Shaping a minibinder against a UPF0102 protein

The target is C807_01119, a UPF0102 family protein from Bacillota, and the sequence used here may be just one domain of it.

Target sequence: MNKRALGKKYEEKACQYLESQGMKIVEKNFRCRQGEIDLIGFHGEYLAFVEVKYRAENAGHAAEAVTETKQRKICRTADYYRYRHGIGENRAIRYDVVAIQGEEEKPHIVWYQNAFAHIFR

The starting binder, an 88-residue miniprotein: DDDLDDFSAADRRIVRIALNALRNAFKFLMAFFGPDESSERQLFRYRESLKEEYRSRMSSPASAARFVALVDRLYERLRDEIRRRARR

Structure prediction before any mutation:
């Protein structure tokens, strides 16, 4: 399975998981000049911007980090999404990470709600 | 937590949201950055962001001061844990 097909597989698993936990997914693979966001959805009162990461079991900290640079790109992309959809400052927003660990039939999924704060620069 | 009993129901909800957000950020930082200066810096920024977001929403200056103290106390405990792990 190539990288692109593998990434789509993990994004679909994350989407199904988040929906089972009560998130209403409204956008997948949103892209603009600023960057991209894997999943966008409503969870409670929050509009959540979700990054999906695969982590091999026992990979530690170094595998596929959600770097500060990536966080900035996600935040800029979220700003554009809110602008385009008329979503004002009164809407609570959140940045989440879904980590999928392990292999094959039954990966372990961890949902980090509020993983990082909005970065204004 | 016994410290939450001193807050009104509405204020307590805000305090819980902020403290849980800080704990979740710590878990994320340990999972993706590890116990280093970058994690400590990001946790500090998150602490400041939470205070900026929620302090003015507390029902009184006294409640706001207690909220700030609780956030700072949790931050210090988590920062110390980062430093403890960094020495191992």
């Amino acid at each position: 399975m190539n990288k692109r097909a593998l990434g789509k597989k993990y994004e679909e698993k994350a989407c199904q998981y988040l929906e089972s936990q009560g998130m209403k997914i409204v956008e997948k693979n949103f892209r603009c000049r600023q960057g991209e966001i894997d999943l966008i959805g409503f969870h409670g009162e929050y509009l959540a911007f979700v990054e999906v990461k695969y982590r091999a079991e026992n990979a530690g900290h170094a595998a596929e980090a959600v770097t500060e640079t990536k966080q900035r790109k996600i935040c800029r992309t979220a700003d554009y999404y809110r602008y385009r959809h008329g979503i004002g400052e009164n809407r609570a927003i959140r940045y989440d990470v879904v980590a999928i660990q392990g292999e094959e039939e039954k990966p372990h999924i961890v949902w980090y709600q509020n993983a990082f704060a909005h970065i204004f620069r | 937590d016994d410290d939450l009993d001193d807050f009104s129901a509405a204020d307590r909800r805000i305090v819980r949201i902020a403290l849980n957000a800080l704990r979740n950020a710590f878990k994320f930082l340990m999972a993706f950055f590890g116990p280093d200066e970058s994690s400590e810096r990001q946790l500090f920024r998150y602490r400041e962001s939470l205070k900026e977001e929620y302090r003015s929403r507390m029902s009184s200056p006294a409640s706001a001061a207690r909220f700030v103290a609780l956030v700072d106390r949790l931050y210090e405990r988590l920062r110390d844990e980062i430093r403890r792990r960094a020495r191992r």

The site spans strands, loops and a helix. The binder's first helix rests Phe28 and Phe32 on a largely nonpolar patch that includes target Val66, Val97, Ala99 and Tyr112. Its second helix meets target Glu68 and Gln71, and both helices touch the loop around target Asn114. All structures and binding effects here are computed, not measured in a laboratory.

Each variant is built on the baseline, the best design so far, and compared with it. Mutations are always in the binder.

Q: Isoleucine 17, in the first helix, only grazes target Tyr46. I'm deciding whether to order the isoleucine 17 to arginine variant. Is it predicted to bind better or worse than the baseline?

A: Worse; predicted binding drops. The variant has no reliable placement on the target, so there are no contacts to explain why.

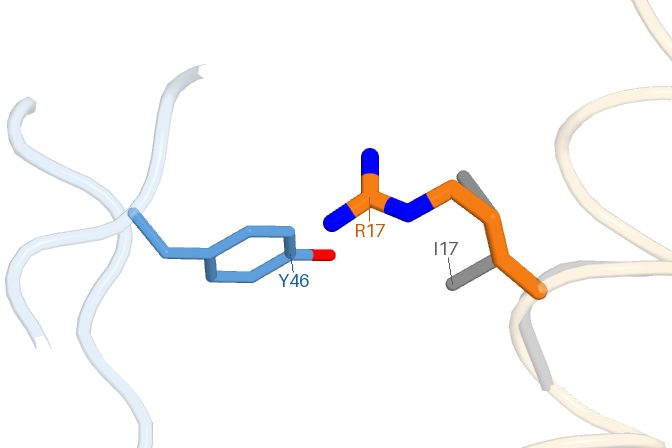
Isoleucine 17 to arginine near target Tyr46, overlaid on the baseline pose, with the old side chain gray, the new one orange and target residues blue. Here and below, any dashes link polar atoms that lie close in one sampled model; the text counts only contacts that most of the models share.

Q: Alanine 31, in the first helix, lies against target Tyr112. Is predicted binding gained or reduced with alanine 31 to aspartate?

A: Gained, by a wide predicted margin, and this becomes the baseline. Asp31 keeps the packing and adds a hydrogen bond to Tyr112, probably because a short carboxylate suits the tyrosine's hydroxyl. Elsewhere, binder Asn24 moves its hydrogen bond from the backbone of target Gln113 to Asn114, and binder Arg45 settles against target Ile119.

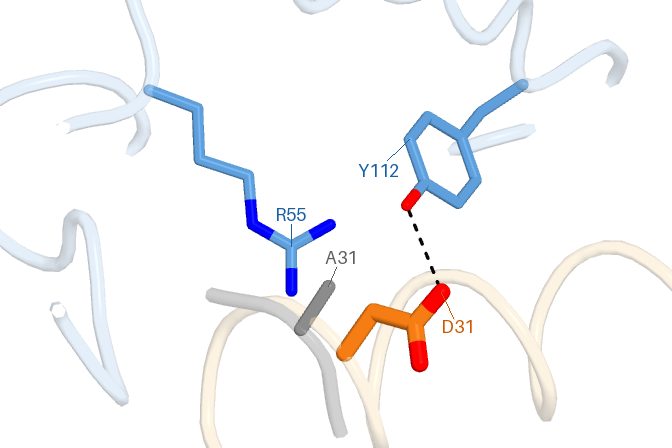
Alanine 31 to aspartate, with target Arg55 and Tyr112.

Q: Phenylalanine 33, in the first helix, brushes target Val66, Thr67 and Gln71. Arginine 45, in the second, forms a salt bridge with Glu68 and touches Ile119, though it sits near the positive Arg72. Compare a variant carrying phenylalanine 33 to glutamine and arginine 45 to tyrosine with the baseline: which is expected to bind more tightly?

A: The baseline. Gln33 only skims target His61 and Ala65, while Tyr45 finds no lasting partner. Binder Arg41 and Gln42 also let go of Glu68. Losing the hold on that acid likely outweighs a new hydrogen bond from binder Tyr46 to the Asn114 backbone, but the two mutations cannot be judged separately.

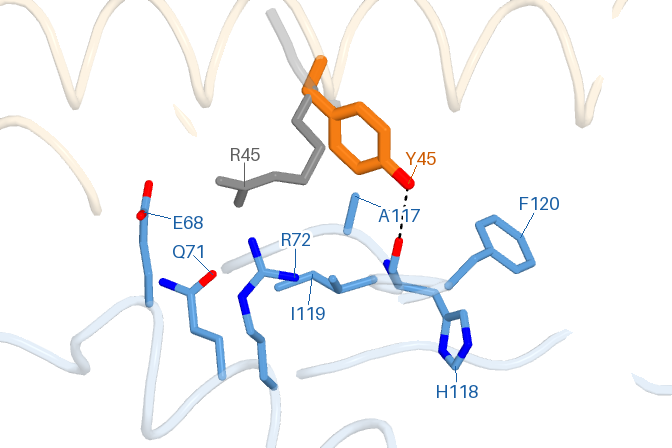
Arginine 45 to tyrosine, with target residues including Glu68, Gln71, Arg72 and Ile119.

Q: With Asp31 in place, isoleucine 17 still only grazes target Tyr46. Should isoleucine 17 to arginine bind better or worse than this baseline in the model?

A: Much worse; predicted binding falls sharply. Again no trustworthy pose emerges, and the cause stays unclear.

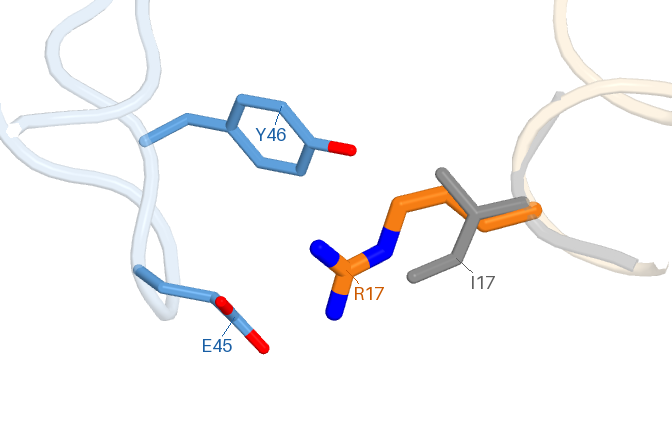
Isoleucine 17 to arginine overlaid on the baseline pose, with target Glu45 and Tyr46.

Q: Asparagine 24, in the first helix, hydrogen-bonds to target Asn114. Is computed binding gained or reduced with asparagine 24 to tyrosine?

A: Greatly reduced, and the model cannot place the binder with confidence. A small amide can both donate and accept hydrogen bonds close to the target loop, where a bulky ring may not fit.

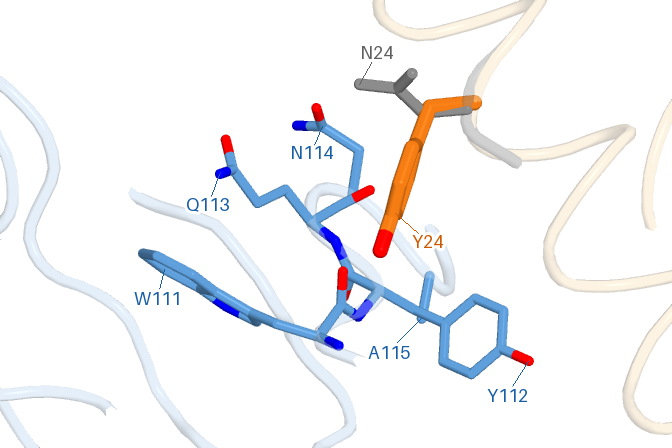
Asparagine 24 to tyrosine overlaid on the baseline pose, with target Trp111 through Ala115.

Q: Serine 49, in the second helix, makes glancing contact with target Ala117. Which is predicted to bind more tightly, the serine 49 to alanine variant or the baseline?

A: The baseline. Ala49 makes the same faint contact, but binder Arg45, a helical turn away, slips off target Ile119. The serine may help position that neighbor, though the contacts say little.

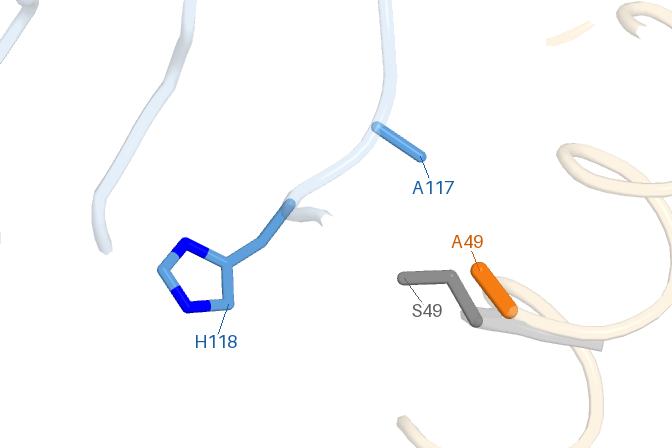
Serine 49 to alanine, with target Ala117 and His118.

Q: The binder's tyrosine 46, in the second helix, rests on target Asn114, Phe116 and Ala117. If I order tyrosine 46 to phenylalanine, should I expect better or worse binding?

A: Worse; modelled binding drops. The ring keeps the same neighbors, but binder Asn24 shifts its hydrogen bond from Asn114 back to the Gln113 backbone. The missing hydroxyl may help organize the polar contacts around Asn114, to which Tyr46 hydrogen-bonds in the starting design.

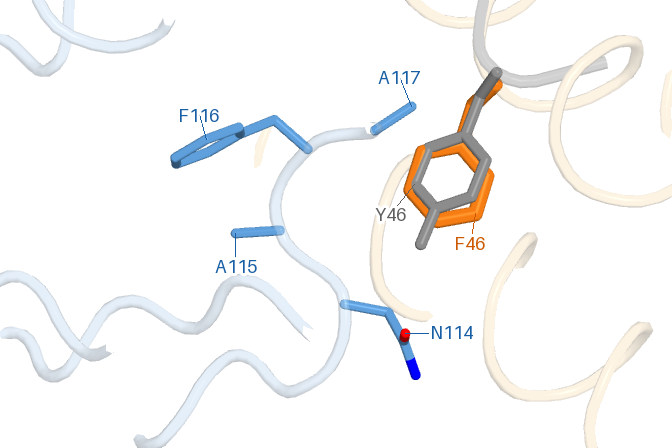
Tyrosine 46 to phenylalanine, with target Asn114, Ala115, Phe116 and Ala117.

Q: Alanine 21, in the first helix, sits against target Asn114. Does alanine 21 to isoleucine raise or reduce predicted binding?

A: It reduces predicted binding sharply. Ile21 still touches Asn114, and binder Tyr46 gains a hydrogen bond to that residue's backbone, but binder Asn24 loses its bond to Asn114. The branched side chain probably crowds a spot with room for little more than a methyl group.

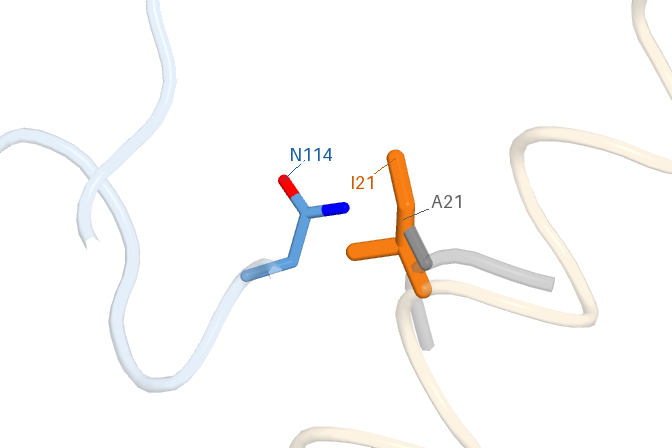
Alanine 21 to isoleucine, with target Asn114.

Q: Alanine 25, in the first helix, lightly touches target Asn114 and Ala115. Set alanine 25 to serine against the baseline: which binds more tightly in the model?

A: The serine variant, which becomes the baseline. Ser25 hydrogen-bonds to the backbone of target Ala115. Loops often leave backbone groups free to pair, and serine seems to supply a partner with very little added bulk.

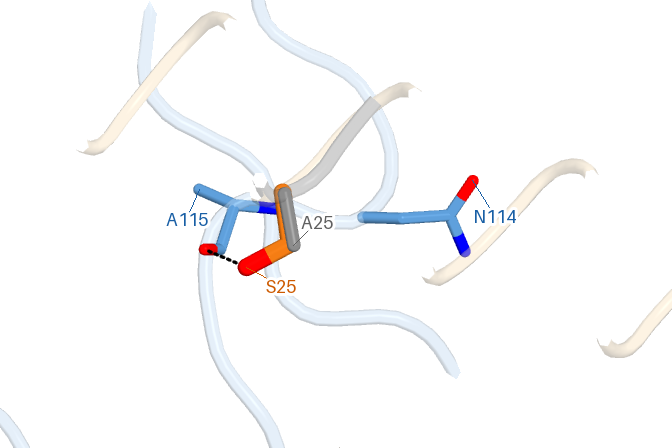
Alanine 25 to serine, with target Asn114 and Ala115.

Q: Aspartate 31 packs against target Tyr112 and hydrogen-bonds to it, while glycine 34, in the following loop, has no regular target contact. Is a variant with aspartate 31 to glutamine and glycine 34 to leucine predicted to bind better or worse?

A: Worse; predicted binding declines. Gln31 keeps the packing without the hydrogen bond, Leu34 finds no partner, and binder Lys27 comes off Tyr112. The lost bond is a plausible cause, although replacing a flexible glycine could also strain the loop.

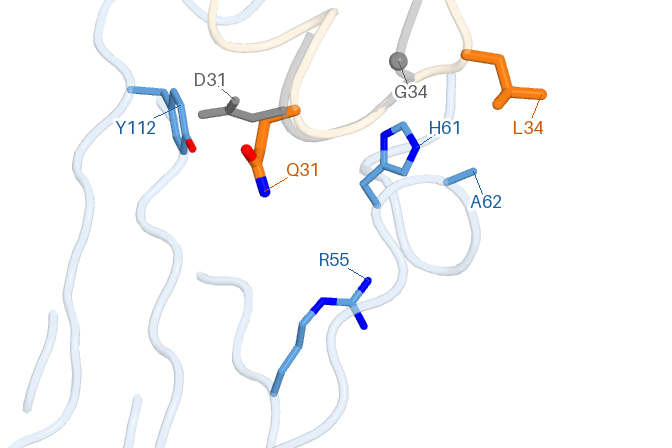
Aspartate 31 to glutamine and glycine 34 to leucine, with target Arg55, His61, Ala62 and Tyr112.

Q: Asparagine 24 hydrogen-bonds to target Asn114, and aspartate 31 to Tyr112. Is modelled binding gained or reduced with asparagine 24 to arginine plus aspartate 31 to leucine?

A: Heavily reduced, with no dependable pose. Leucine's side chain cannot hydrogen-bond, and arginine, like tyrosine before it, may be too large for position 24. Either or both could be responsible.

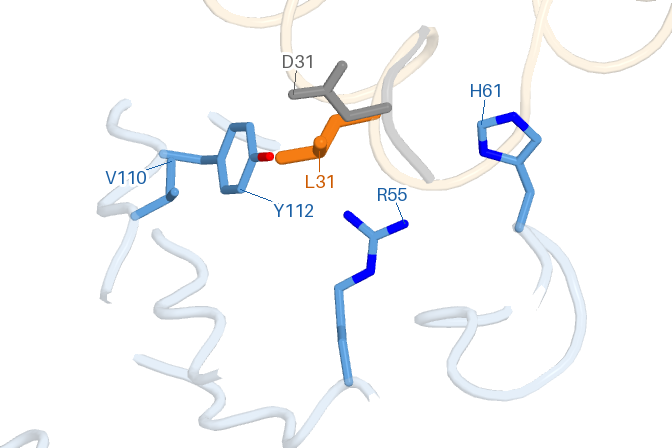
Aspartate 31 to leucine overlaid on the baseline pose, with target Arg55, His61, Val110 and Tyr112.

Q: Phenylalanine 32, in the first helix, nestles against target Lys53, Arg55, Ala99 and Tyr112. Which is expected to bind more tightly, phenylalanine 32 to tryptophan or the baseline?

A: The baseline, by a large predicted margin. Trp32 keeps those neighbors, reaches Tyr54 and forms a backbone hydrogen bond with Ala62. Other contacts appear too, including one from binder Met30 to target His61, but binder Asn24 trades Asn114 for the Gln113 backbone. The larger ring may push the helix out of position, so extra contacts need not mean a better fit.

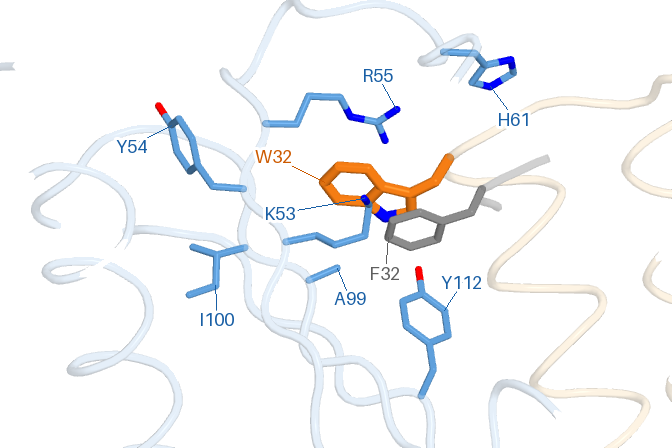
Phenylalanine 32 to tryptophan, with target residues including Lys53, Tyr54, Arg55, Ala99 and Tyr112.

Q: Phenylalanine 28 covers target Val66, Val97, Tyr112 and Ala115. Glutamine 42, in the second helix, leans on Glu68 and hydrogen-bonds to Gln71. Would I expect better or worse binding from phenylalanine 28 to asparagine with glutamine 42 to isoleucine?

A: Far worse; predicted binding plunges and the pose becomes uncertain. The pair puts a polar group on a greasy patch and a greasy group among polar partners, and either mismatch might be enough.

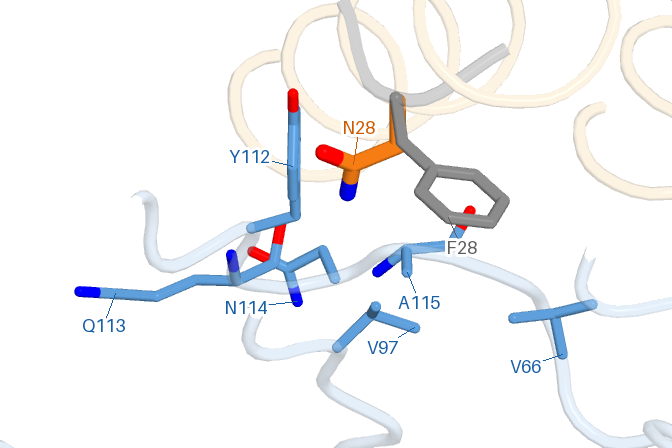
Phenylalanine 28 to asparagine overlaid on the baseline pose, with target residues including Val66, Val97, Tyr112 and Ala115.

Q: In the Ser25 baseline, binder tyrosine 46 still rests on target Asn114, Phe116 and Ala117. Is predicted binding gained or reduced with tyrosine 46 to phenylalanine here?

A: Reduced. As before, the packing survives while binder Asn24 switches from Asn114 to the Gln113 backbone. The repeat supports a role for the hydroxyl.

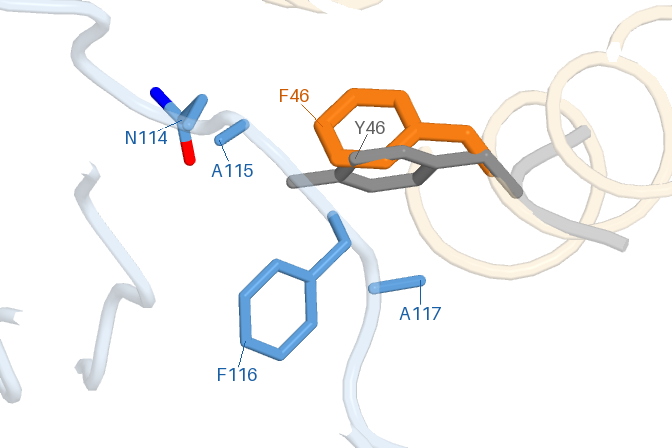
Tyrosine 46 to phenylalanine, with target Asn114 through Ala117.

Q: Asparagine 20, in the first helix, has no stable target contact, while phenylalanine 28 covers the patch around target Val66 and Val97. Compare asparagine 20 to tyrosine plus phenylalanine 28 to leucine with the baseline: which is predicted to bind more tightly?

A: The baseline, by far, and the variant has no convincing pose. Leucine is hydrophobic but may not fill the space of a flat ring. Tyr20 could also be at fault.

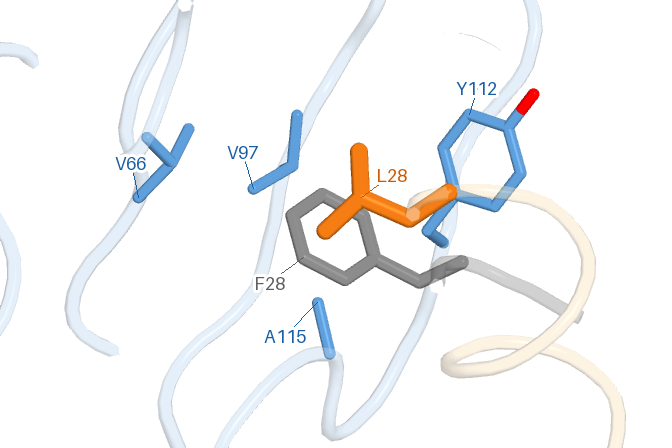
Phenylalanine 28 to leucine overlaid on the baseline pose, with target Val66, Val97, Tyr112 and Ala115.

Q: Isoleucine 17 still grazes target Tyr46, and arginine 88, at the binder's tail, has no lasting target contact. Is isoleucine 17 to arginine together with arginine 88 to glutamine predicted to bind better or worse?

A: Better; predicted binding improves, and both mutations are kept. Arg17 packs against target Glu45 and forms a salt bridge with it, while Gln88 has no steady partner. The bridge is a likely contributor, but Arg17 alone fares worse on two earlier baselines. Ser25, Gln88 or both may make the difference, and no variant separates them.

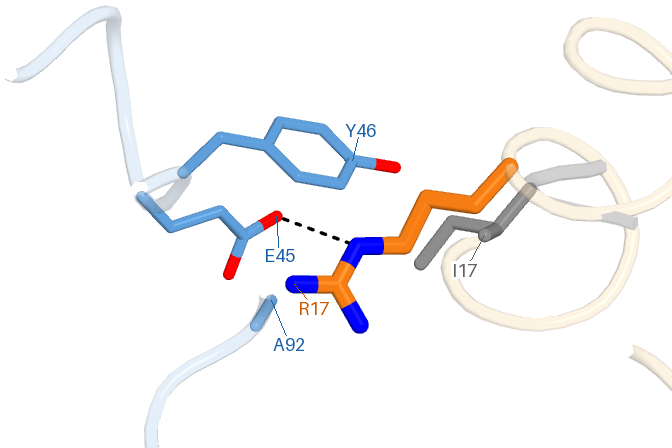
Isoleucine 17 to arginine, with target Glu45, Tyr46 and Ala92.

That variant is the best overall, carrying Arg17, Ser25, Asp31 and Gln88. It is predicted to bind far better than the starting design, with a confidently modelled interface.

Final sequence: DDDLDDFSAADRRIVRRALNALRNSFKFLMDFFGPDESSERQLFRYRESLKEEYRSRMSSPASAARFVALVDRLYERLRDEIRRRARQ

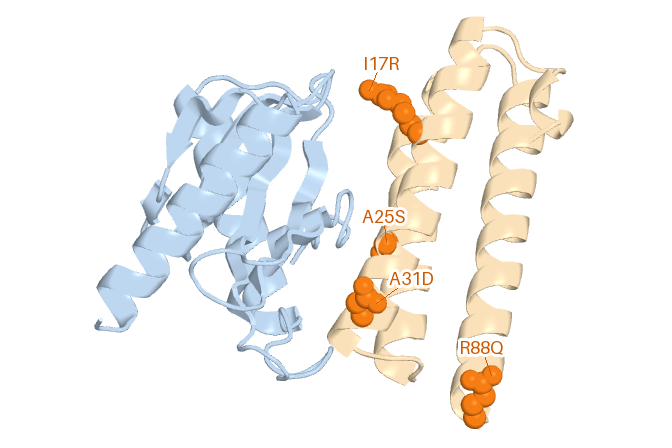
The final complex, with the target pale blue, the binder pale orange and side chains that differ from the start as orange spheres.

The predictions favor a binder with phenylalanines at 28 and 32 over the target's nonpolar patch, and a hydrogen-bonding aspartate at 31 beside target Tyr112. Along the target's Asn114 loop, they favor compact side chains: alanine at 21, asparagine at 24 and serine at 25. Tyrosine at 46, which hydrogen-bonds to Asn114 in the final design, and serine at 49 both do better with their hydroxyls.

Around the edges, the favored design answers acids with arginines. Binder Arg41 and Arg45 pair with target Glu68, next to the bond from binder Gln42 to target Gln71. Arg17 pairs with target Glu45, but is favored only in the company of Ser25 and Gln88.

Above all, the predictions argue against extra bulk at 21, 24 and 32, and against changes that break the bond between binder Asn24 and target Asn114. Replacing Phe28, Gln42 or Arg45 also looks risky, though that evidence comes only from paired mutations.